The target is an AsnC family transcriptional regulator.

Here is its sequence: MKLDLTDLRILNALQQNGKLTMKELAASMGLSITPVYERIKYLEKQKYIKKYVALVDRKKIGKEILAFASVTLTSHQRPMIEQFEKEVLPLKEVMECYHMAGVMDYLLKVCVDDMDAYQKFVVNKLAVMENIAQVHSWFILDDIKTDTAVPIHIPD

And here is the starting minibinder: GREVITVAGVDITPEQLDAFFAEANRVWERYLRENNGRVRVEITYTRTRDPASGRFRHEFKVVIEPDPRAPPR

Structure prediction before any mutation:
């Protein structure tokens, strides 16, 4: 493993607050700023840190509906799989798309303004796709836990 | 009670889709009022091929029901 405990602590801290300054991180770890900066540069270069983003409260900007849509394709042949993935990638309503093992082919996480928008998304964006056999939607009633942090175990 | 709204056919017209949307929204709004926002909704699209004709039949279905586990709105 190329990461030591200090690296793992940096990853944990930045996952909780990406706006931490080098001074704040160094102070929390009992280090000077230079070694913290060098470690962060390494973590970024090696893609342990993929990117920095803000997390938005969807309801405050009027995105009231969060739903999962399971998708079953008419065929599992590679051209049909590739066509579906090509068509889903540009859909702004789709936050996440997972290729699934089991009874469904894909699971989509969809975020839209309201139920009318969701109904139109299913009809106008999904059901028009040539290769879809079934779409089944479930609506999220409450966001109990939506942690973006990857669990990192630090021994001791 | 559970309520099911469906539109289905080989060639679903825009008028049929508009009526489907209007009915589903009407039922959903009524259920929200009657159940203090404690409502579950499922939306399904299914495409079925008739092996005899080769034509596809499309079905859009909305199921609306009270959900006592949902927090009140």
């Amino acid at each position: 493993m190329k990461l030591d405990l200090t690296d793992l602590r940096i990853l944990n801290a930045l996952q909780q607050n990406g706006k931490l300054t080098m001074k704040e991180l160094a102070a929390s770890m009992g280090l000077s700023i230079t070694p913290v900066y060098e470690r962060i540069k390494y973590l970024e270069k090696q893609k342990y840190i993929k990117k920095y983003v803000a997390l938005v409260d969807r309801k405050k900007i009027g995105k009231e509906i969060l739903a999962f849509a399971s998708v079953t394709l008419t065929s599992h042949q590679r051209p049909m799989i590739e066509q579906f993935e090509k068509e889903v990638l540009p859909l702004k309503e789709v936050m996440e798309c997972y290729h699934m093992a089991g009874v469904m082919d894909y699971l989509l996480k969809v975020c839209v303004d309201d139920m009318d928008a969701y109904q139109k998304f299913v009809v106008n964006k999904l059901a028009v796709m040539e290769n879809i056999a079934q779409v089944h939607s479930w609506f999220i009633l409450d966001d109990i836990k939506t942690d973006t942090a990857v669990p990192i175990h630090i021994p001791d | 009670g559970r309520e099911v709204i469906t539109v289905a056919g080989v060639d679903i017209t825009p008028e049929q889709l508009d009526a489907f949307f209007a009915e589903a929204n009407r039922v959903w709004e009524r259920y929200l009022r009657e159940n203090n926002g404690r409502v579950r909704v499922e939306i399904t699209y299914t495409r079925t091929r008739d092996p005899a004709s080769g034509r596809f039949r499309h079905e859009f279905k909305v199921v609306i029901e009270p959900d006592p586990r949902a927090p009140p709105r």

Every gain, loss and tie that follows is a computational estimate, and the structures too are computed rather than measured.

Our first design carries T44F, on the binder's second strand, where the threonine only grazes the target's Q134, V135 and H136. With T44F in place, the binder is predicted to bind much as before. The phenylalanine rests against H136, but that contact alone seems to add little, so the starting design remains our running best.

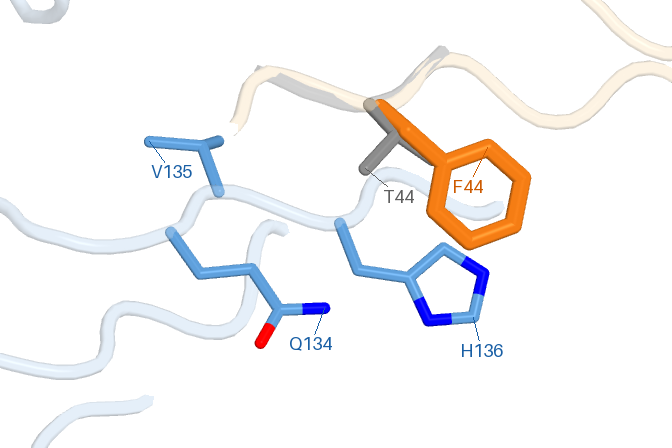
T44F, with the old side chain in gray, the new one in orange, and the target's Q134, V135 and H136 in blue. Dashes in these pictures mark polar contacts in a single prediction; a bond that most other predictions lack is treated as absent in the text.

Next door is Y45Q. The binder's tyrosine sits against the target's A127, I132 and V135, and its backbone hydrogen-bonds to that of V135. In the presence of Y45Q, predicted binding appears greatly diminished. The binder can no longer be placed reliably, so we have no new contacts to read. Presumably a flexible, polar glutamine is a poor cover for this nonpolar patch. We keep the tyrosine.

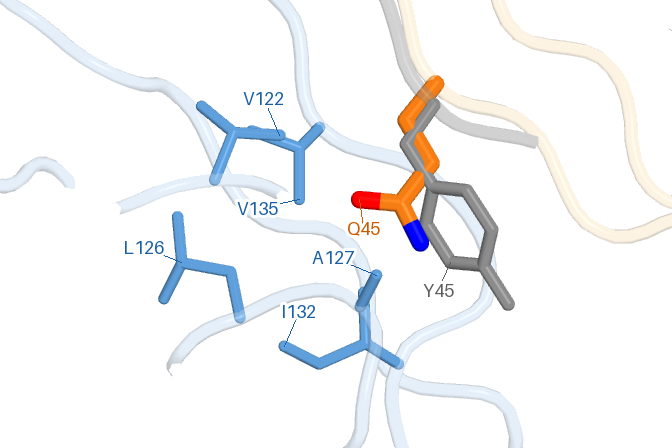
Y45Q, shown with target residues V122, L126, A127, I132 and V135.

Now take Y45H, which replaces the same tyrosine over the target's A127, I132 and V135. Given Y45H, the model would expect essentially unaltered binding. Histidine retains the contact with A127 and the backbone bond to V135, which suggests that a smaller, more polar ring can do much of the job. The running best stays as it is.

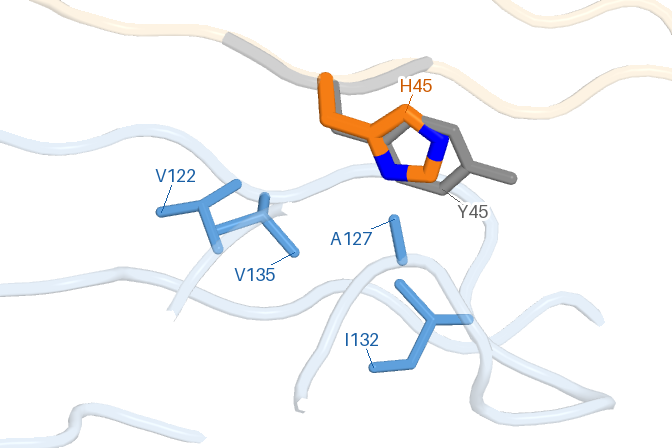
Y45H beside the target's V122, A127, I132 and V135.

We move to the binder's third strand for F60Y, where the phenylalanine touches the target's V123 and A127. The binder with F60Y is a stronger predicted hit than the running best. The tyrosine leans on V123, and elsewhere the binder's T44 settles against the target's Q134. A small shift in fit may be responsible, though the contacts show no clear role for the added hydroxyl. We carry F60Y forward.

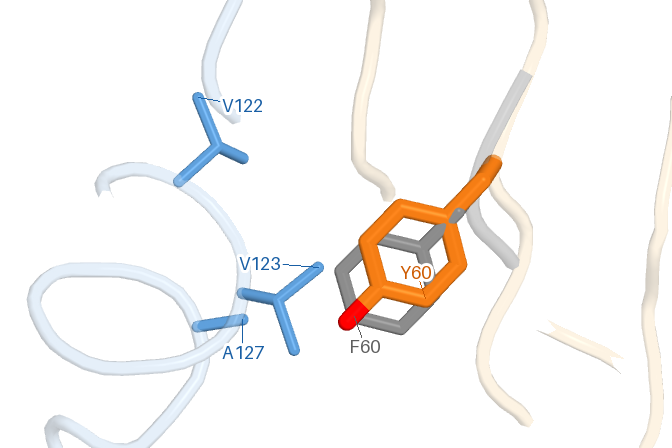
F60Y, with the target's V122, V123 and A127.

A70Y lies in a binder loop, where the alanine just brushes the target's L141. In terms of predicted binding, A70Y leaves the design on par with the running best. The tyrosine finds no lasting partner on the target, so its extra surface probably goes unused. We stay with alanine.

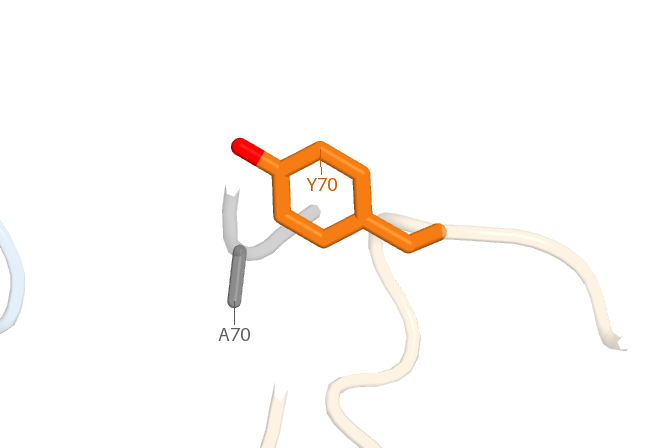
A70Y, with the old binder laid onto the new pose and no target residue near enough to draw.

We return to Y45Q, this time in a binder that has Y60. The outgoing Y45 still covers the target's A127, I132 and V135. Carrying Y45Q, the binder is now predicted to bind far less readily. Again no trustworthy arrangement of the complex emerges, so whatever Y60 contributes, it apparently cannot make up for losing this ring. Y45 stays.

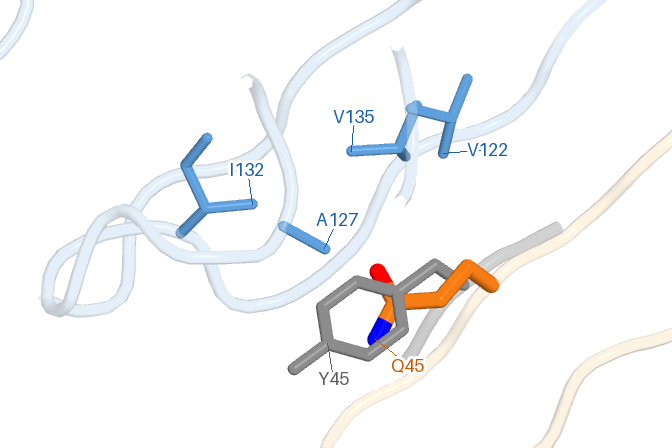
Y45Q, drawn with V122, A127, I132 and V135 of the target.

Further along the second strand comes R47F. The binder's arginine hydrogen-bonds to the backbone of a target loop at A127, M129 and E130, while its own backbone pairs with the target's A133. In the presence of R47F, modelled binding appears sharply diminished. The binder adopts a different pose, with F47 against the target's V122, A127 and V135 and its backbone paired with V135, formerly the partner of the binder's Y45. The strand seems to slip out of register, perhaps because the ring cannot bond to the loop and favors the nonpolar patch. We keep the arginine.

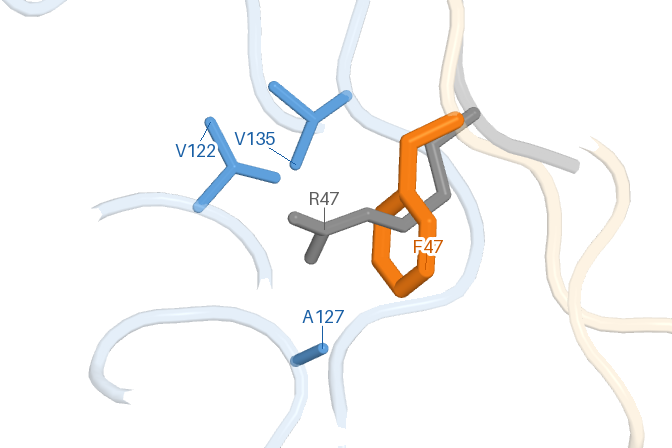
R47F near the target's V122, A127 and V135, with the old binder laid onto the new pose.

What about Y45I, which puts a branched hydrocarbon where the tyrosine meets the target's A127, I132 and V135? Given Y45I, the model would expect diminished binding. Isoleucine touches the target's V122 and A127 and preserves the backbone pairing, but the binder's I43 loses a hydrogen bond to target S137, and its Y60 loses contact with target V123. Since histidine is tolerated, a flat ring probably matters more here than greasiness alone. We set this design aside.

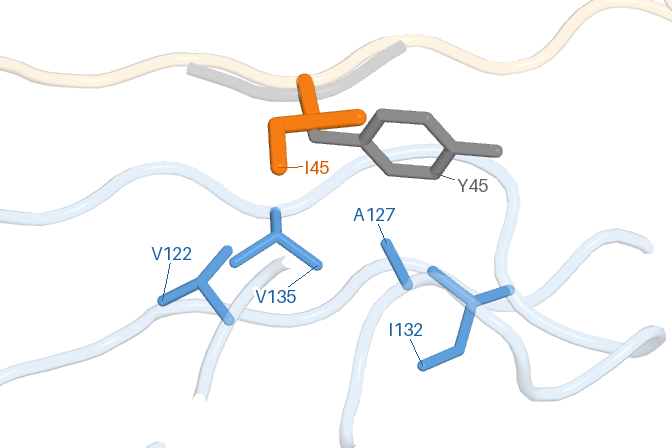
Y45I among target residues V122, A127, I132 and V135.

On the binder's first helix, N25K replaces an asparagine that hydrogen-bonds to the target's Q119. The binder with N25K is predicted to be a comparable hit to the running best. The lysine forms a salt bridge with the target's D116 instead. This looks like an even trade of polar interactions, and we retain N25.

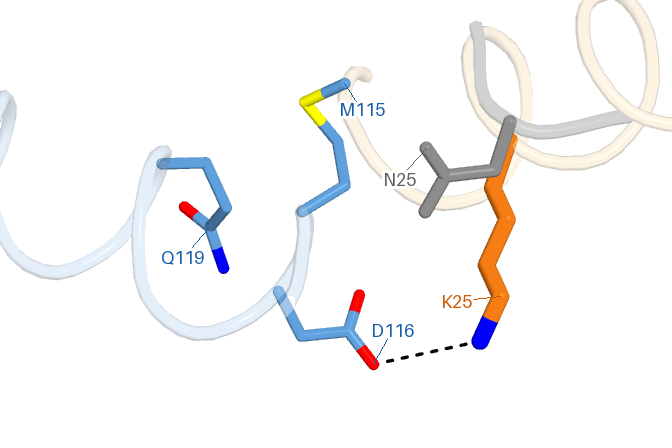
N25K alongside the target's M115, D116 and Q119.

A8R is on the binder's first strand, where the alanine has no consistent contact with the target. As far as computed binding goes, A8R puts the binder level with the running best. The arginine does not engage the target either, most likely because this position lies outside the interface. We leave the replacement behind.

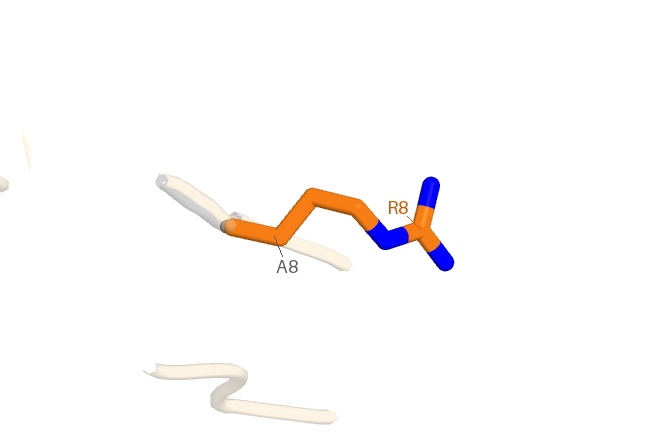
A8R, with no target residue close enough to be shown.

Back on the third strand, Y60E exchanges the tyrosine resting on the target's V123 for a glutamate. With Y60E, the binder is expected to bind much less readily. Glutamate only skims the target's V122 and V123, and hydrogen bonds disappear from the binder's N25, E42 and I43 to the target's Q119, H136 and S137, respectively. A charge beside these valines, with no ring to cover them, plausibly loosens the wider interface. The running best keeps Y60.

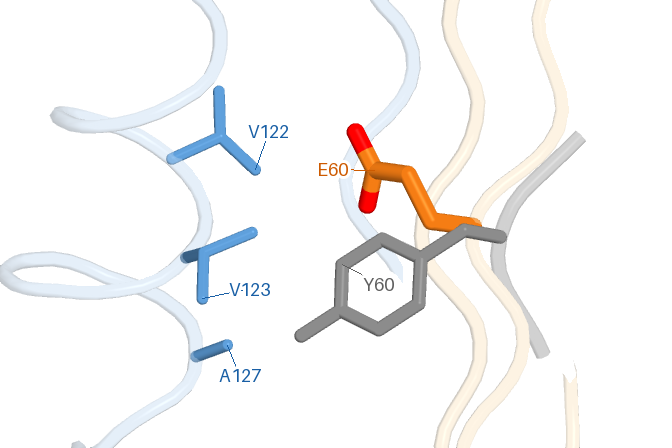
Y60E next to V122, V123 and A127 of the target.

Now consider T44I. In the running best, this threonine lies against the target's Q134. In the presence of T44I, predicted binding appears enhanced. Isoleucine reaches both Q134 and H136, whose side chains project from the same face of the target strand. It shares threonine's strand-friendly branching and adds nonpolar surface, which may explain why it helps where phenylalanine does not. T44I joins the running best.

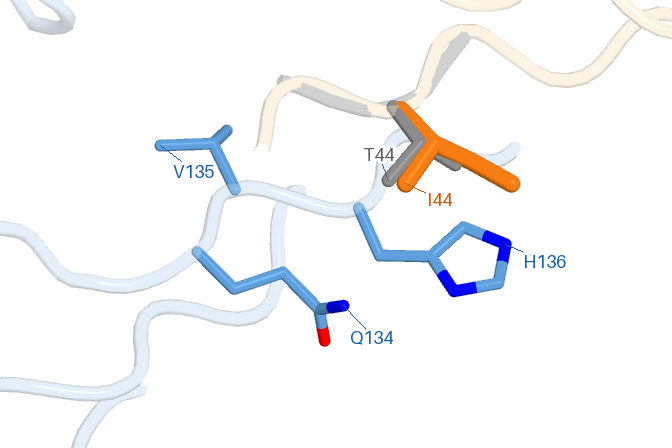
T44I, shown with the target's Q134, V135 and H136.

On that same face of the binder's strand is E42F. The glutamate hydrogen-bonds to the target's H136 and lies against its W138. Given E42F, the model would expect weaker binding. Phenylalanine still meets W138, but its side chain cannot make the bond to H136, and that loss is the likely cost. We hold on to the glutamate.

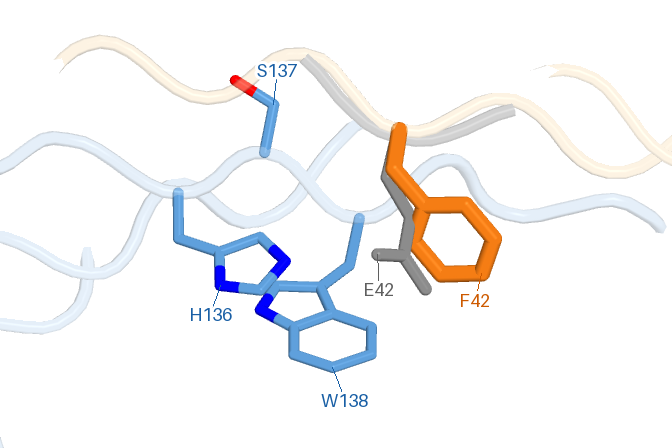
E42F with target residues H136, S137 and W138.

One step along, I43N replaces an isoleucine that nestles against the target's Y118 and F139 while its backbone bonds to S137. The binder with I43N is a far weaker predicted hit than the running best. Asparagine keeps the backbone pairing and touches F139, but gives up Y118, and the binder's E42 switches its hydrogen bond from target H136 to W138. A polar amide is probably costly to bury among aromatic rings. I43 stays.

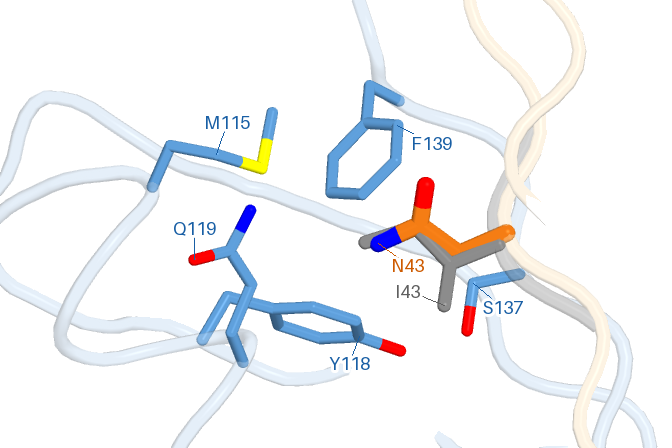
I43N amid the target's M115, Y118, Q119, S137 and F139.

Next is Y60W, again replacing the tyrosine that leans on the target's V123. In terms of predicted binding, Y60W makes the binder superior to the running best. Tryptophan spreads across the target's V122, V123 and A127. Its broader ring presumably covers this nonpolar surface well enough to outweigh a lost hydrogen bond between the binder's I43 and the target's S137. We carry Y60W forward.

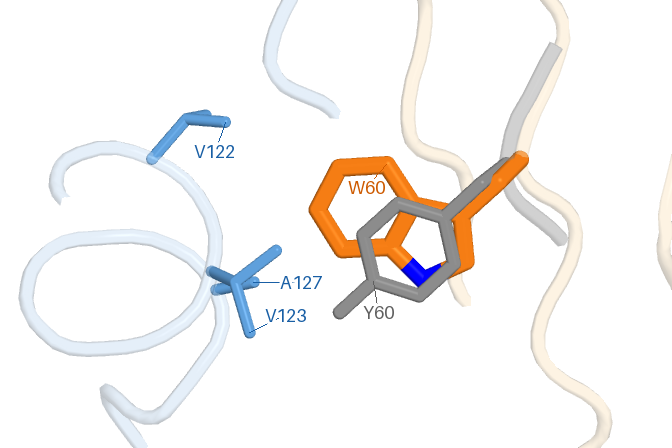
Y60W, drawn with target residues V122, V123 and A127.

In the binder's first helix, W28R removes a tryptophan that rests on the target's M115. Bearing W28R, the binder is predicted to bind about as readily as before. Arginine also lies against M115, so the hydrocarbon part of its long side chain may be all this contact needs. The running best retains W28.

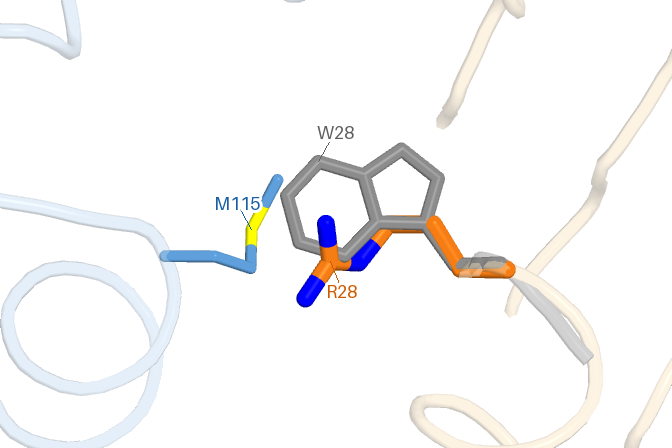
W28R beside the target's M115.

Its neighbor gives us E29D, shortening a glutamate that has no persistent contact with the target. In the presence of E29D, computed binding appears unaffected. Aspartate likewise finds no partner, and with the charge unchanged, the target probably sees little difference. We stay with E29.

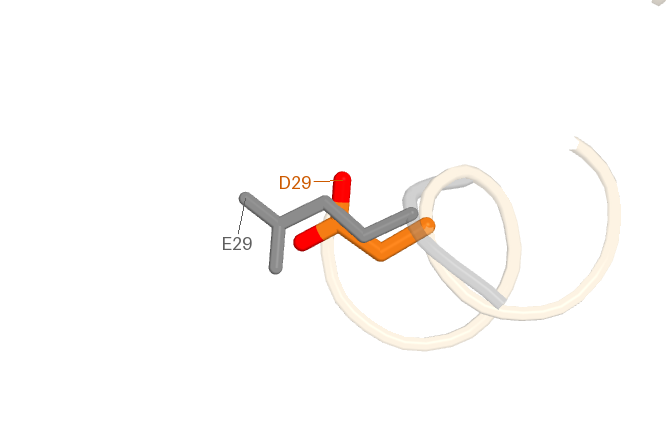
E29D, with no target residue within drawing distance.

I44S takes us back to the second strand, where the isoleucine spans the target's Q134 and H136. Given I44S, the model would expect reduced binding. Serine makes a hydrogen bond to H136, but loses the close packing against both residues. The new bond apparently does not repay that loss, and we keep the isoleucine.

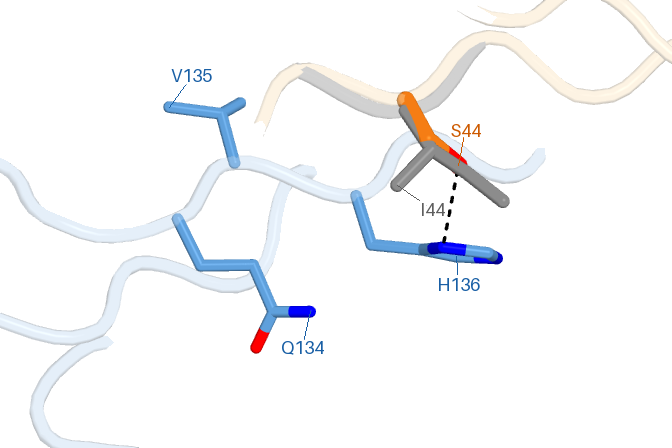
I44S alongside Q134, V135 and H136 of the target.

Then there is R47L. In the running best, the arginine hydrogen-bonds to the target's backbone at M129, E130 and I132, and pairs backbone to backbone with A133. The binder with R47L is a weaker predicted hit than the running best. Leucine preserves that pairing and rests on A133, but cannot bond to the loop. Together with the phenylalanine result, this suggests that arginine's polar tip is what counts. R47 stays.

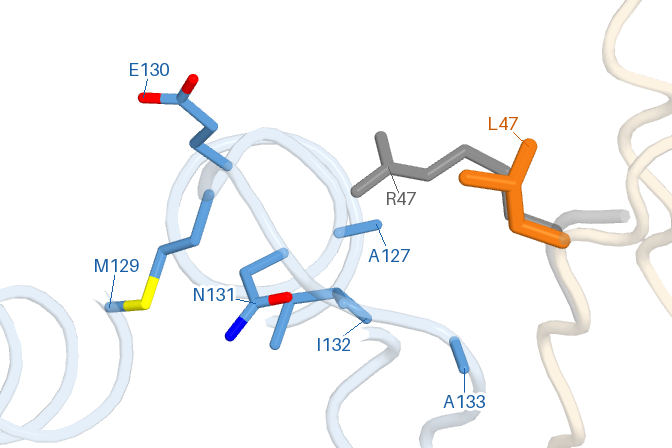
R47L with the target's A127, M129, E130, N131, I132 and A133.

The best design of the series therefore differs from the start by T44I and F60W, the latter by way of tyrosine. It is predicted to bind far better than the starting design, and its interface is modelled with confidence.

Here is its sequence: GREVITVAGVDITPEQLDAFFAEANRVWERYLRENNGRVRVEIIYTRTRDPASGRFRHEWKVVIEPDPRAPPR

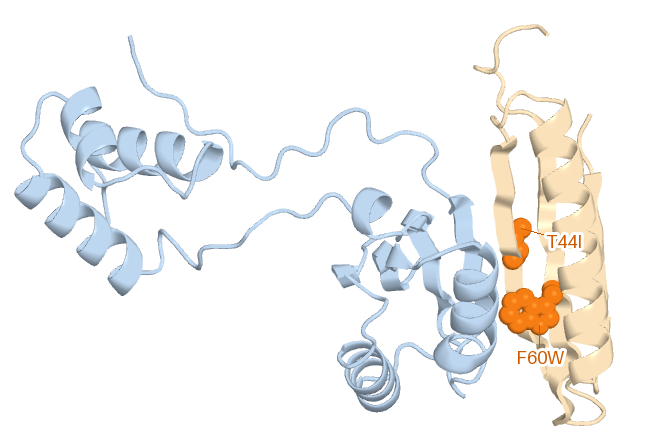
The whole final complex, with the target in pale blue, the binder in pale orange, and the side chains changed by T44I and F60W as orange spheres.

So what does this target want from a binder? The predictions favor a strand that pairs with the target's backbone at A133, V135 and S137, through binder positions 47, 45 and 43. They favor arginine at 47 to bond to the target's loop, a flat ring such as tyrosine or histidine at 45, and a nonpolar side chain at 43 against the target's Y118 and F139. On the strand's other face, they prefer glutamate at 42 to bond to target H136, and isoleucine at 44 to span target Q134 and H136.

Beyond that strand, they favor a broad aromatic at binder position 60, with tryptophan the best of those tried. The binder's L17 and F21 also meet target V123, and its R38 and R69 form salt bridges with target D142, though no design tests their worth. Binder positions 8, 25, 28, 29 and 70 are indifferent to the replacements tried. What the predictions advise against is a polar amide at 43 or 45, giving up the ring at 45, a negative charge at 60, shrinking 44 to serine, and trading the hydrogen-bonding side chains at 42 and 47 for purely nonpolar ones.